# Substitutions in a minibinder against a Parcubacteria nucleotidyltransferase domain protein

The target was a polymerase beta nucleotidyltransferase domain-containing protein from the Parcubacteria group.

Target sequence: MSSIQQKKLPEQELQRLGVDAVYLFGSQAEGVAGEASDIDVGILLKTPIPKPESVTSIYHALFNILSDSFDMSNFRTIDIVFLDRAPLELCFDVIQHGIVLYESSQTIRTEFEERVAALYRDFQPILKQFNEAVLEKI

Starting minibinder sequence: DDWIYYILKQMLKQPLSKLKEFAKKHPEKKEKVDEIEEEVEELIKDIKDREDVKRALRKMIKILQ

The two are predicted to dock like this:
Amino acid sequence: MSSIQQKKLPEQELQRLGVDAVYLFGSQAEGVAGEASDIDVGILLKTPIPKPESVTSIYHALFNILSDSFDMSNFRTIDIVFLDRAPLELCFDVIQHGIVLYESSQTIRTEFEERVAALYRDFQPILKQFNEAVLEKI
Amino acid sequence: DDWIYYILKQMLKQPLSKLKEFAKKHPEKKEKVDEIEEEVEELIKDIKDREDVKRALRKMIKILQ
């Protein structure tokens, strides 16, 4: 398994953009990526994006930073997920199995991860019950 | 915290969407589904307690049973 990261992320630029954490997740982080596997990146922002249309400028800045830092050969694409707008199950997967590529503060990142885990533990049983009930009625 | 609030809203919206699809195939449940939809729409405007989200989810589960 080889790293697809060719150089370190620019920490000062990420700080300027208000990024508190960058995670690599999915197949690249789990060591099962093929040659054309997408690069899945999770982003924790200091200030959550209130509306989707406000995301355009920071998305482009992040895409440029990430594409400059990763091996983009083999028609790879970068899928950026903003964790403040992602489904809870995905946030939990990212914090459990992802690789931290950047953090502004270990305290900020670990507090976020603790909140995600606590929320997931609190709601997973009732959400599982709902999903099972729906499947029984198909 | 804005992200907790957003996540709590999604935990109501996704199940409600599935419950509305269920109601299309079970018209005898439509009135109860319309009632919970109205309750969720009001709750989403100002979620003050995660227990209110759980209570709404439990009502949705009962409708399926």

All structures and outcomes were computed rather than measured, with each effect judged by comparing predicted interfaces.

## 1. Positions 50 and 58

Substituting arginine 50 to proline and arginine 58 to asparagine, in binder helix 3, left predicted binding essentially unchanged. Pro50 lost the salt bridge to target Asp122 but still lay against target Phe123, and Asn58 kept the contact with target Ile126. The bridge therefore appeared dispensable. The starting design remained the baseline.

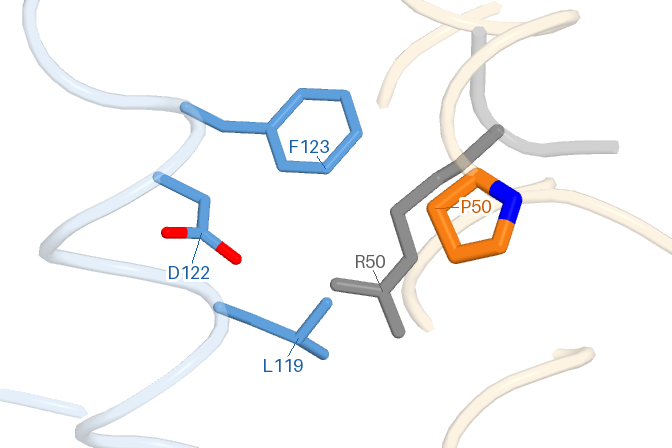
Arginine 50 to proline, with the old side chain in gray, the new one in orange, and target Leu119, Asp122 and Phe123 in blue. Dashes in these pictures mark polar contacts in a single prediction; the discussion ignores those that don't recur across predictions.

## 2. Positions 8, 64 and 65

Leucine 8 to methionine, leucine 64 to alanine and glutamine 65 to asparagine together made predicted binding far weaker. In the baseline, Leu8 in helix 1 met target Phe123, Leu64 at the end of helix 3 covered target Phe130, Ala133 and Val134, and Gln65 only grazed the target. The variant could not be placed reliably. Shortening Leu64 was a plausible cause, though not an isolated one.

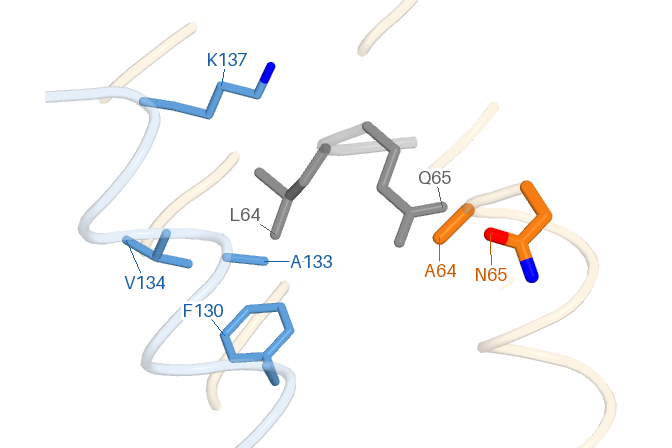
Leucine 64 to alanine and glutamine 65 to asparagine, overlaid on the baseline pose beside target Phe130, Ala133, Val134 and Lys137.

## 3. Position 60

Predicted binding held steady with methionine 60 to glutamine, in helix 3. Methionine had rested on target Phe130, which the more polar glutamine scarcely reached. This contact seemed to matter little, although new ones, including binder Lys18 with target Val134, may have compensated.

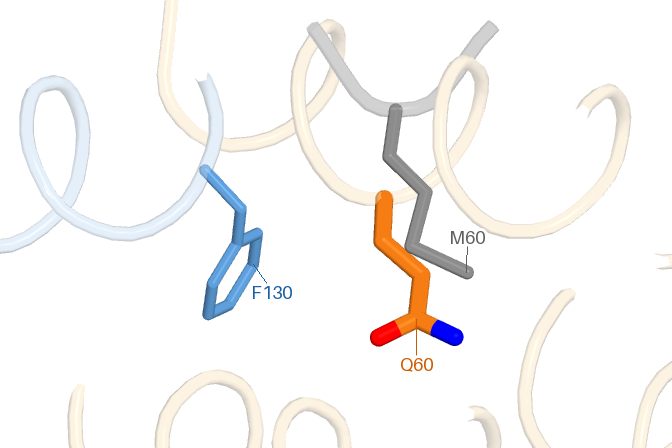
Methionine 60 to glutamine beside target Phe130.

## 4. Positions 2 and 64

Combining aspartate 2 to leucine with leucine 64 to aspartate gave much weaker predicted binding. Asp2, at the start of helix 1, had touched target Pro48, but the variant yielded no dependable complex for comparison. A carboxylate would be costly to bury against target Phe130 and Val134, which pointed to position 64 without excluding position 2.

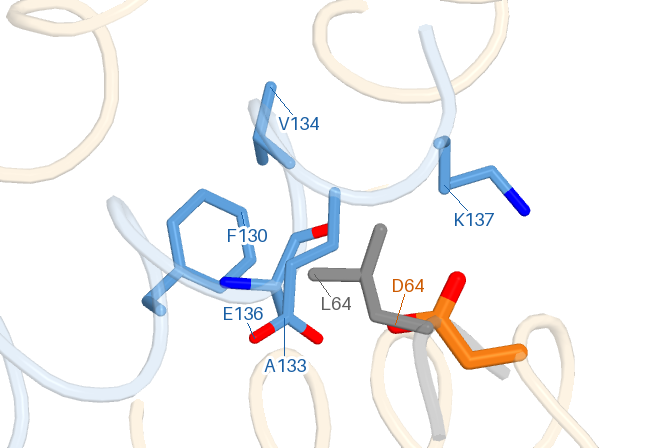
Leucine 64 to aspartate with target Phe130, Ala133, Val134, Glu136 and Lys137.

## 5. Positions 58 and 61

The helix 3 variant carrying arginine 58 to histidine and isoleucine 61 to lysine was predicted to bind far more weakly. Its placement was uncertain, whereas Arg58 had contacted target Ile126, and Ile61 target Gln129 and Phe130. Since position 58 had tolerated asparagine, the likelier cause was a charge replacing the nonpolar Ile61.

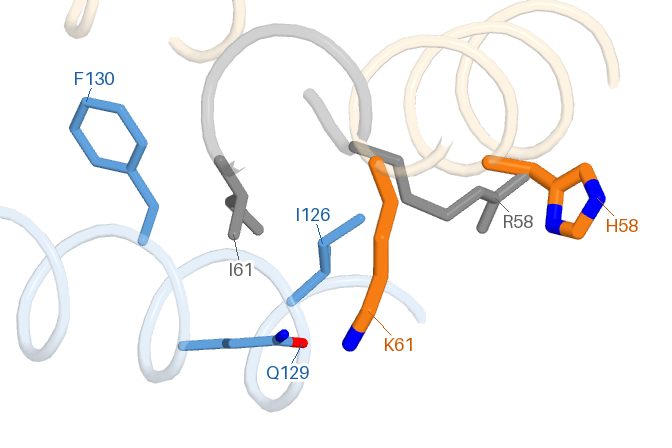
Isoleucine 61 to lysine and arginine 58 to histidine, overlaid on the baseline pose beside target Ile126, Gln129 and Phe130.

## 6. Position 64

On its own, leucine 64 to serine sharply weakened predicted binding. No trustworthy bound arrangement emerged. Leucine had combined a backbone hydrogen bond to target Lys137 with nonpolar packing on target Phe130, Ala133 and Val134. Serine retains the backbone groups, so its small, polar side chain probably failed to cover that patch.

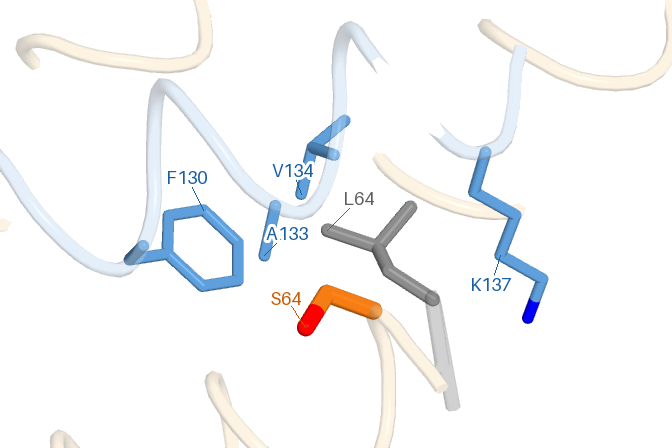
Leucine 64 to serine facing target Phe130, Ala133, Val134 and Lys137.

## 7. Position 6

Tyrosine 6 to arginine, in helix 1, made no appreciable difference to predicted binding. Arginine preserved the packing against target Arg85 and added hydrogen bonds to the backbone of target Asp84 and Arg85. These may only have repaid the cost of removing water from the polar groups. The baseline was still the starting design.

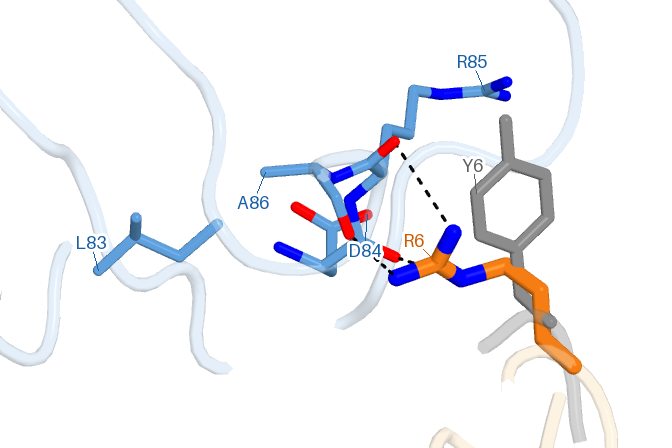
Tyrosine 6 to arginine near target Leu83, Asp84, Arg85 and Ala86.

## 8. Positions 3 and 6

Tryptophan 3 to isoleucine with tyrosine 6 to alanine, both in helix 1, strengthened predicted binding. Trp3 had contacted target Asp84, Phe112, Arg115 and Val116. Ile3 kept the first two and reached target Leu44, Lys46, Thr47 and Pro48, while position 6 moved from target Arg85 to Pro48. Removing two bulky rings may have let the helix settle against this loop, though neither substitution was tested alone. The variant became the baseline.

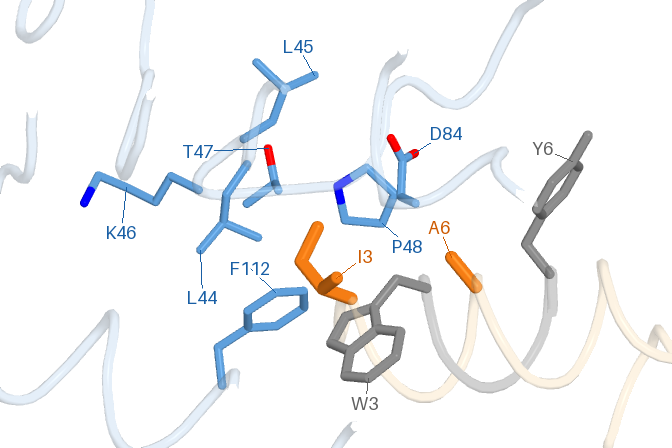
Tryptophan 3 to isoleucine and tyrosine 6 to alanine with target Leu44 through Pro48, Asp84 and Phe112.

## 9. Positions 54, 58 and 64

With lysine 54 to asparagine, arginine 58 to phenylalanine and leucine 64 to tyrosine, all in helix 3, predicted binding was far weaker. The binder had no reliable position on the target. Asparagine could not reproduce the salt bridge from Lys54 to target Asp122, and tyrosine may have fitted poorly where leucine met target Phe130, Ala133 and Val134. The three effects could not be separated.

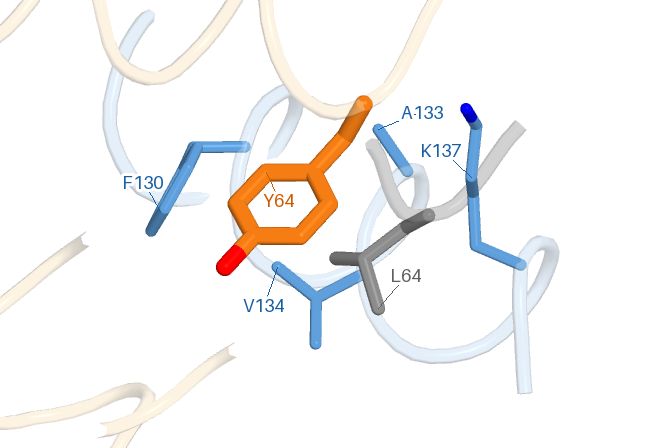
Leucine 64 to tyrosine beside target Phe130, Ala133, Val134 and Lys137.

## 10. Positions 1 and 15

Aspartate 1 to tryptophan and proline 15 to isoleucine produced predicted binding comparable to the baseline. The N-terminal aspartate had lacked a stable partner, whereas Trp1 lay on target Pro48 and Asp84. In helix 1, Ile15 kept target Phe130 and added Leu127. However, binder Ile3 and Ala6 both lost target Pro48, suggesting that contacts were merely traded. Neither substitution was kept.

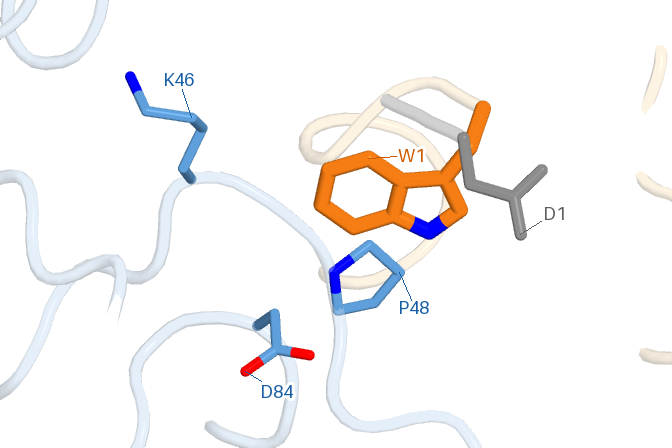
Aspartate 1 to tryptophan near target Lys46, Pro48 and Asp84.

## 11. Position 2

Aspartate 2 to proline made predicted binding stronger. Aspartate had only brushed target Pro48, while the proline ring packed against it. Proline is also well tolerated in the first turn of a helix, so it probably supplied a nonpolar contact at little structural cost. It was carried into the baseline.

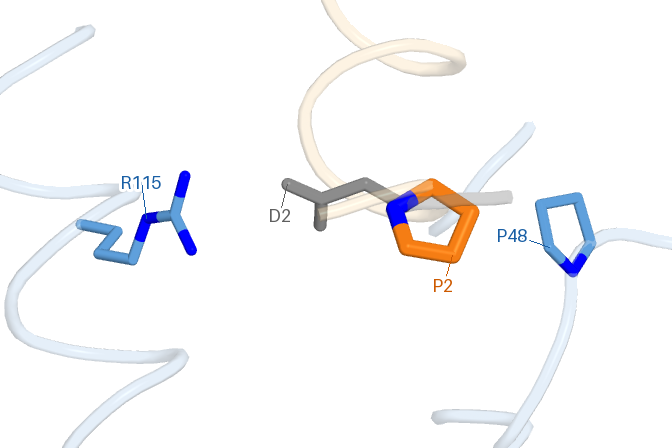
Aspartate 2 to proline with target Pro48 and Arg115.

## 12. Positions 4, 11 and 22

Three helix 1 substitutions, isoleucine 4 to methionine, methionine 11 to valine and phenylalanine 22 to valine, gave stronger predicted binding. Ile4 had met only target Arg115, but the longer, flexible Met4 also reached target Phe112, Val116 and Leu119. Val11 kept target Leu88 and Phe123 while releasing Leu119 and Leu127. Val22 largely withdrew from target Lys137, whose backbone gained a hydrogen bond with binder His26. The reach of Met4 was a plausible but unproven explanation, and all three substitutions entered the baseline.

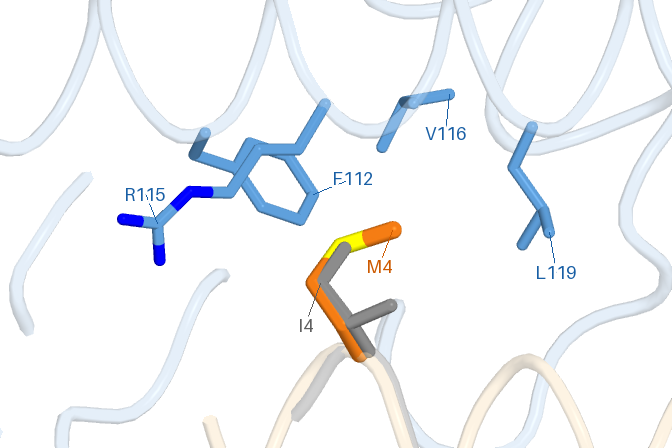
Isoleucine 4 to methionine among target Phe112, Arg115, Val116 and Leu119.

## 13. Position 4

Methionine 4 to tryptophan greatly weakened predicted binding. Of the methionine's partners, only target Arg115 remained. Binder Asp1 also lost its salt bridge to that residue, and binder Pro2 and Ile3 lost target Pro48 and Lys46, respectively. The rigid indole was probably too bulky, displacing the start of helix 1.

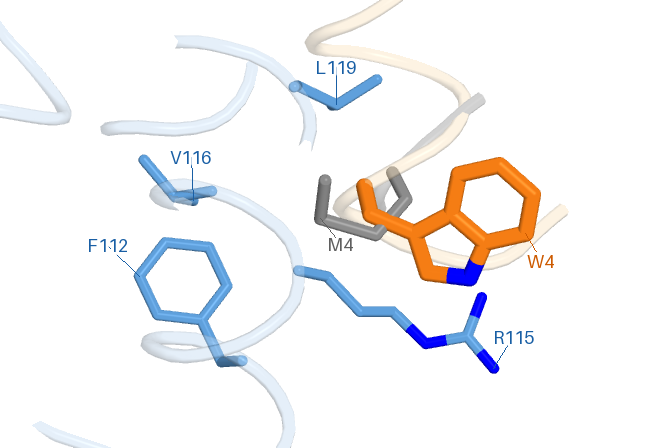
Methionine 4 to tryptophan among target Phe112, Arg115, Val116 and Leu119.

## 14. Positions 6, 18 and 61

Alanine 6 to methionine, lysine 18 to leucine and isoleucine 61 to phenylalanine resulted in weaker predicted binding. In helix 1, Met6 kept target Pro48 and Asp84, while Leu18 gained target Val134 but gave up the hydrogen bond to target Asn131. In helix 3, Phe61 added target Ala133. The lost bond or crowding may have outweighed the extra packing, but the contacts did not settle the cause.

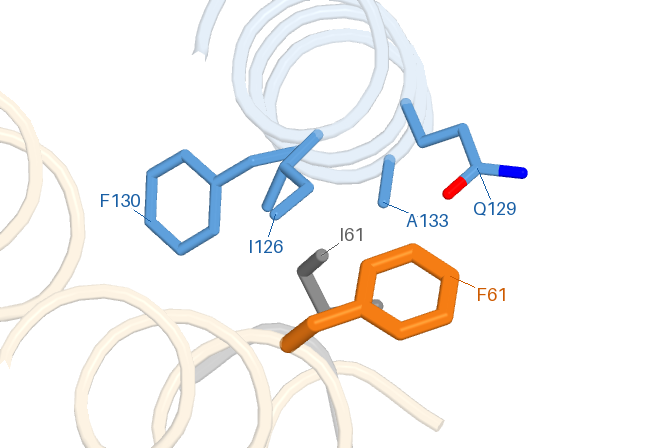
Isoleucine 61 to phenylalanine beside target Ile126, Gln129, Phe130 and Ala133.

## 15. Position 50

Predicted binding was about the same after arginine 50 to serine, in helix 3. Serine still touched target Phe123 but lost target Leu119 and the salt bridge to Asp122. As with proline here, the bridge seemed expendable, perhaps because binder Lys54 also paired with that aspartate. The baseline kept Arg50.

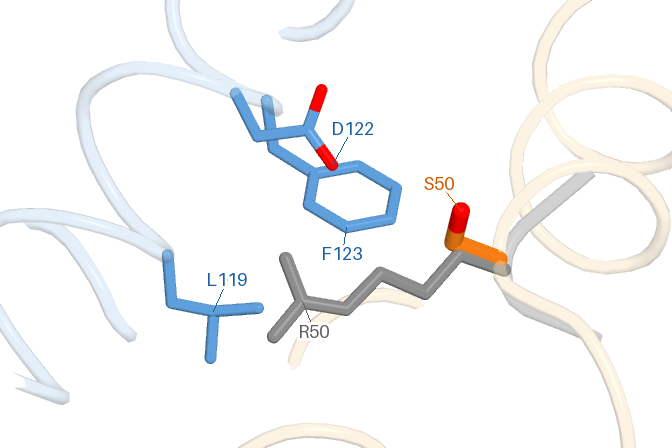
Arginine 50 to serine with target Leu119, Asp122 and Phe123.

## 16. Position 7

Isoleucine 7 to serine, in helix 1, left predicted binding much weaker. Isoleucine had nestled against target Asp84, Cys91 and Phe112, whereas serine made only a glancing contact with target Leu119. Binder Ile3 also lost target Lys46 and Thr47, and binder Met4 lost target Phe112. The nonpolar bulk of Ile7 thus appeared to anchor the neighbouring turn too.

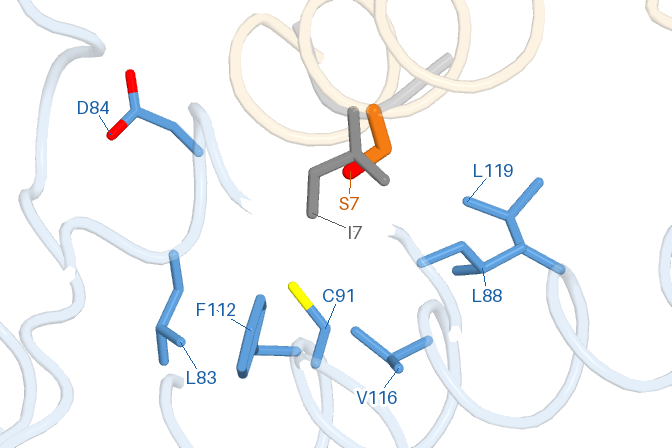
Isoleucine 7 to serine amid target residues including Asp84, Leu88, Cys91, Phe112 and Leu119.

## The final design and the target's preferences

The best design was variant 12, which differed from the start at Pro2, Ile3, Met4, Ala6, Val11 and Val22. Its interface was confidently modelled, and its predicted binding was far stronger than that of the starting design.

Final sequence: DPIMYAILKQVLKQPLSKLKEVAKKHPEKKEKVDEIEEEVEELIKDIKDREDVKRALRKMIKILQ

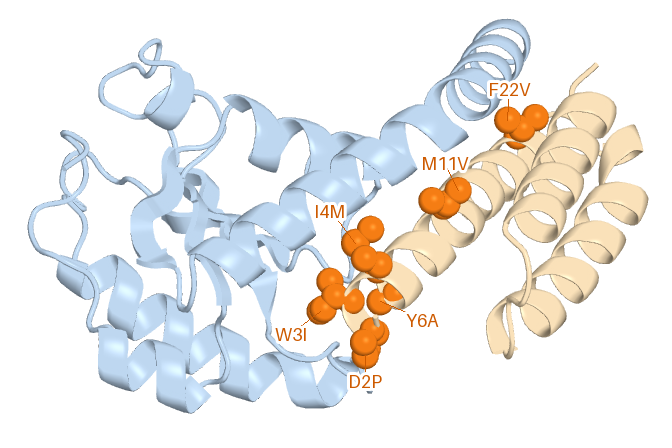
The final complex, with the target in pale blue, the binder in pale orange and the substituted side chains as orange spheres.

The predictions favored a largely nonpolar face on binder helices 1 and 3, with side chains sized to their sites. In helix 1, this meant proline at position 2 against target Pro48, flexible methionine at 4 across target Phe112, Val116 and Leu119, and isoleucine at 7 beside target Cys91. Binder Ile3 and Ala6 were preferred, as a pair, to large aromatics. In helix 3, the predictions favored leucine at 64 on target Phe130, Ala133 and Val134 and, less certainly, isoleucine at 61. Binder positions 50 and 60 were more forgiving.

The choices predicted to be worth avoiding were small polar residues at binder positions 7 and 64, tryptophan at 4, and probably charges at 61 or 64. Extra hydrogen bonds or hydrophobic contacts did not by themselves ensure stronger predicted binding.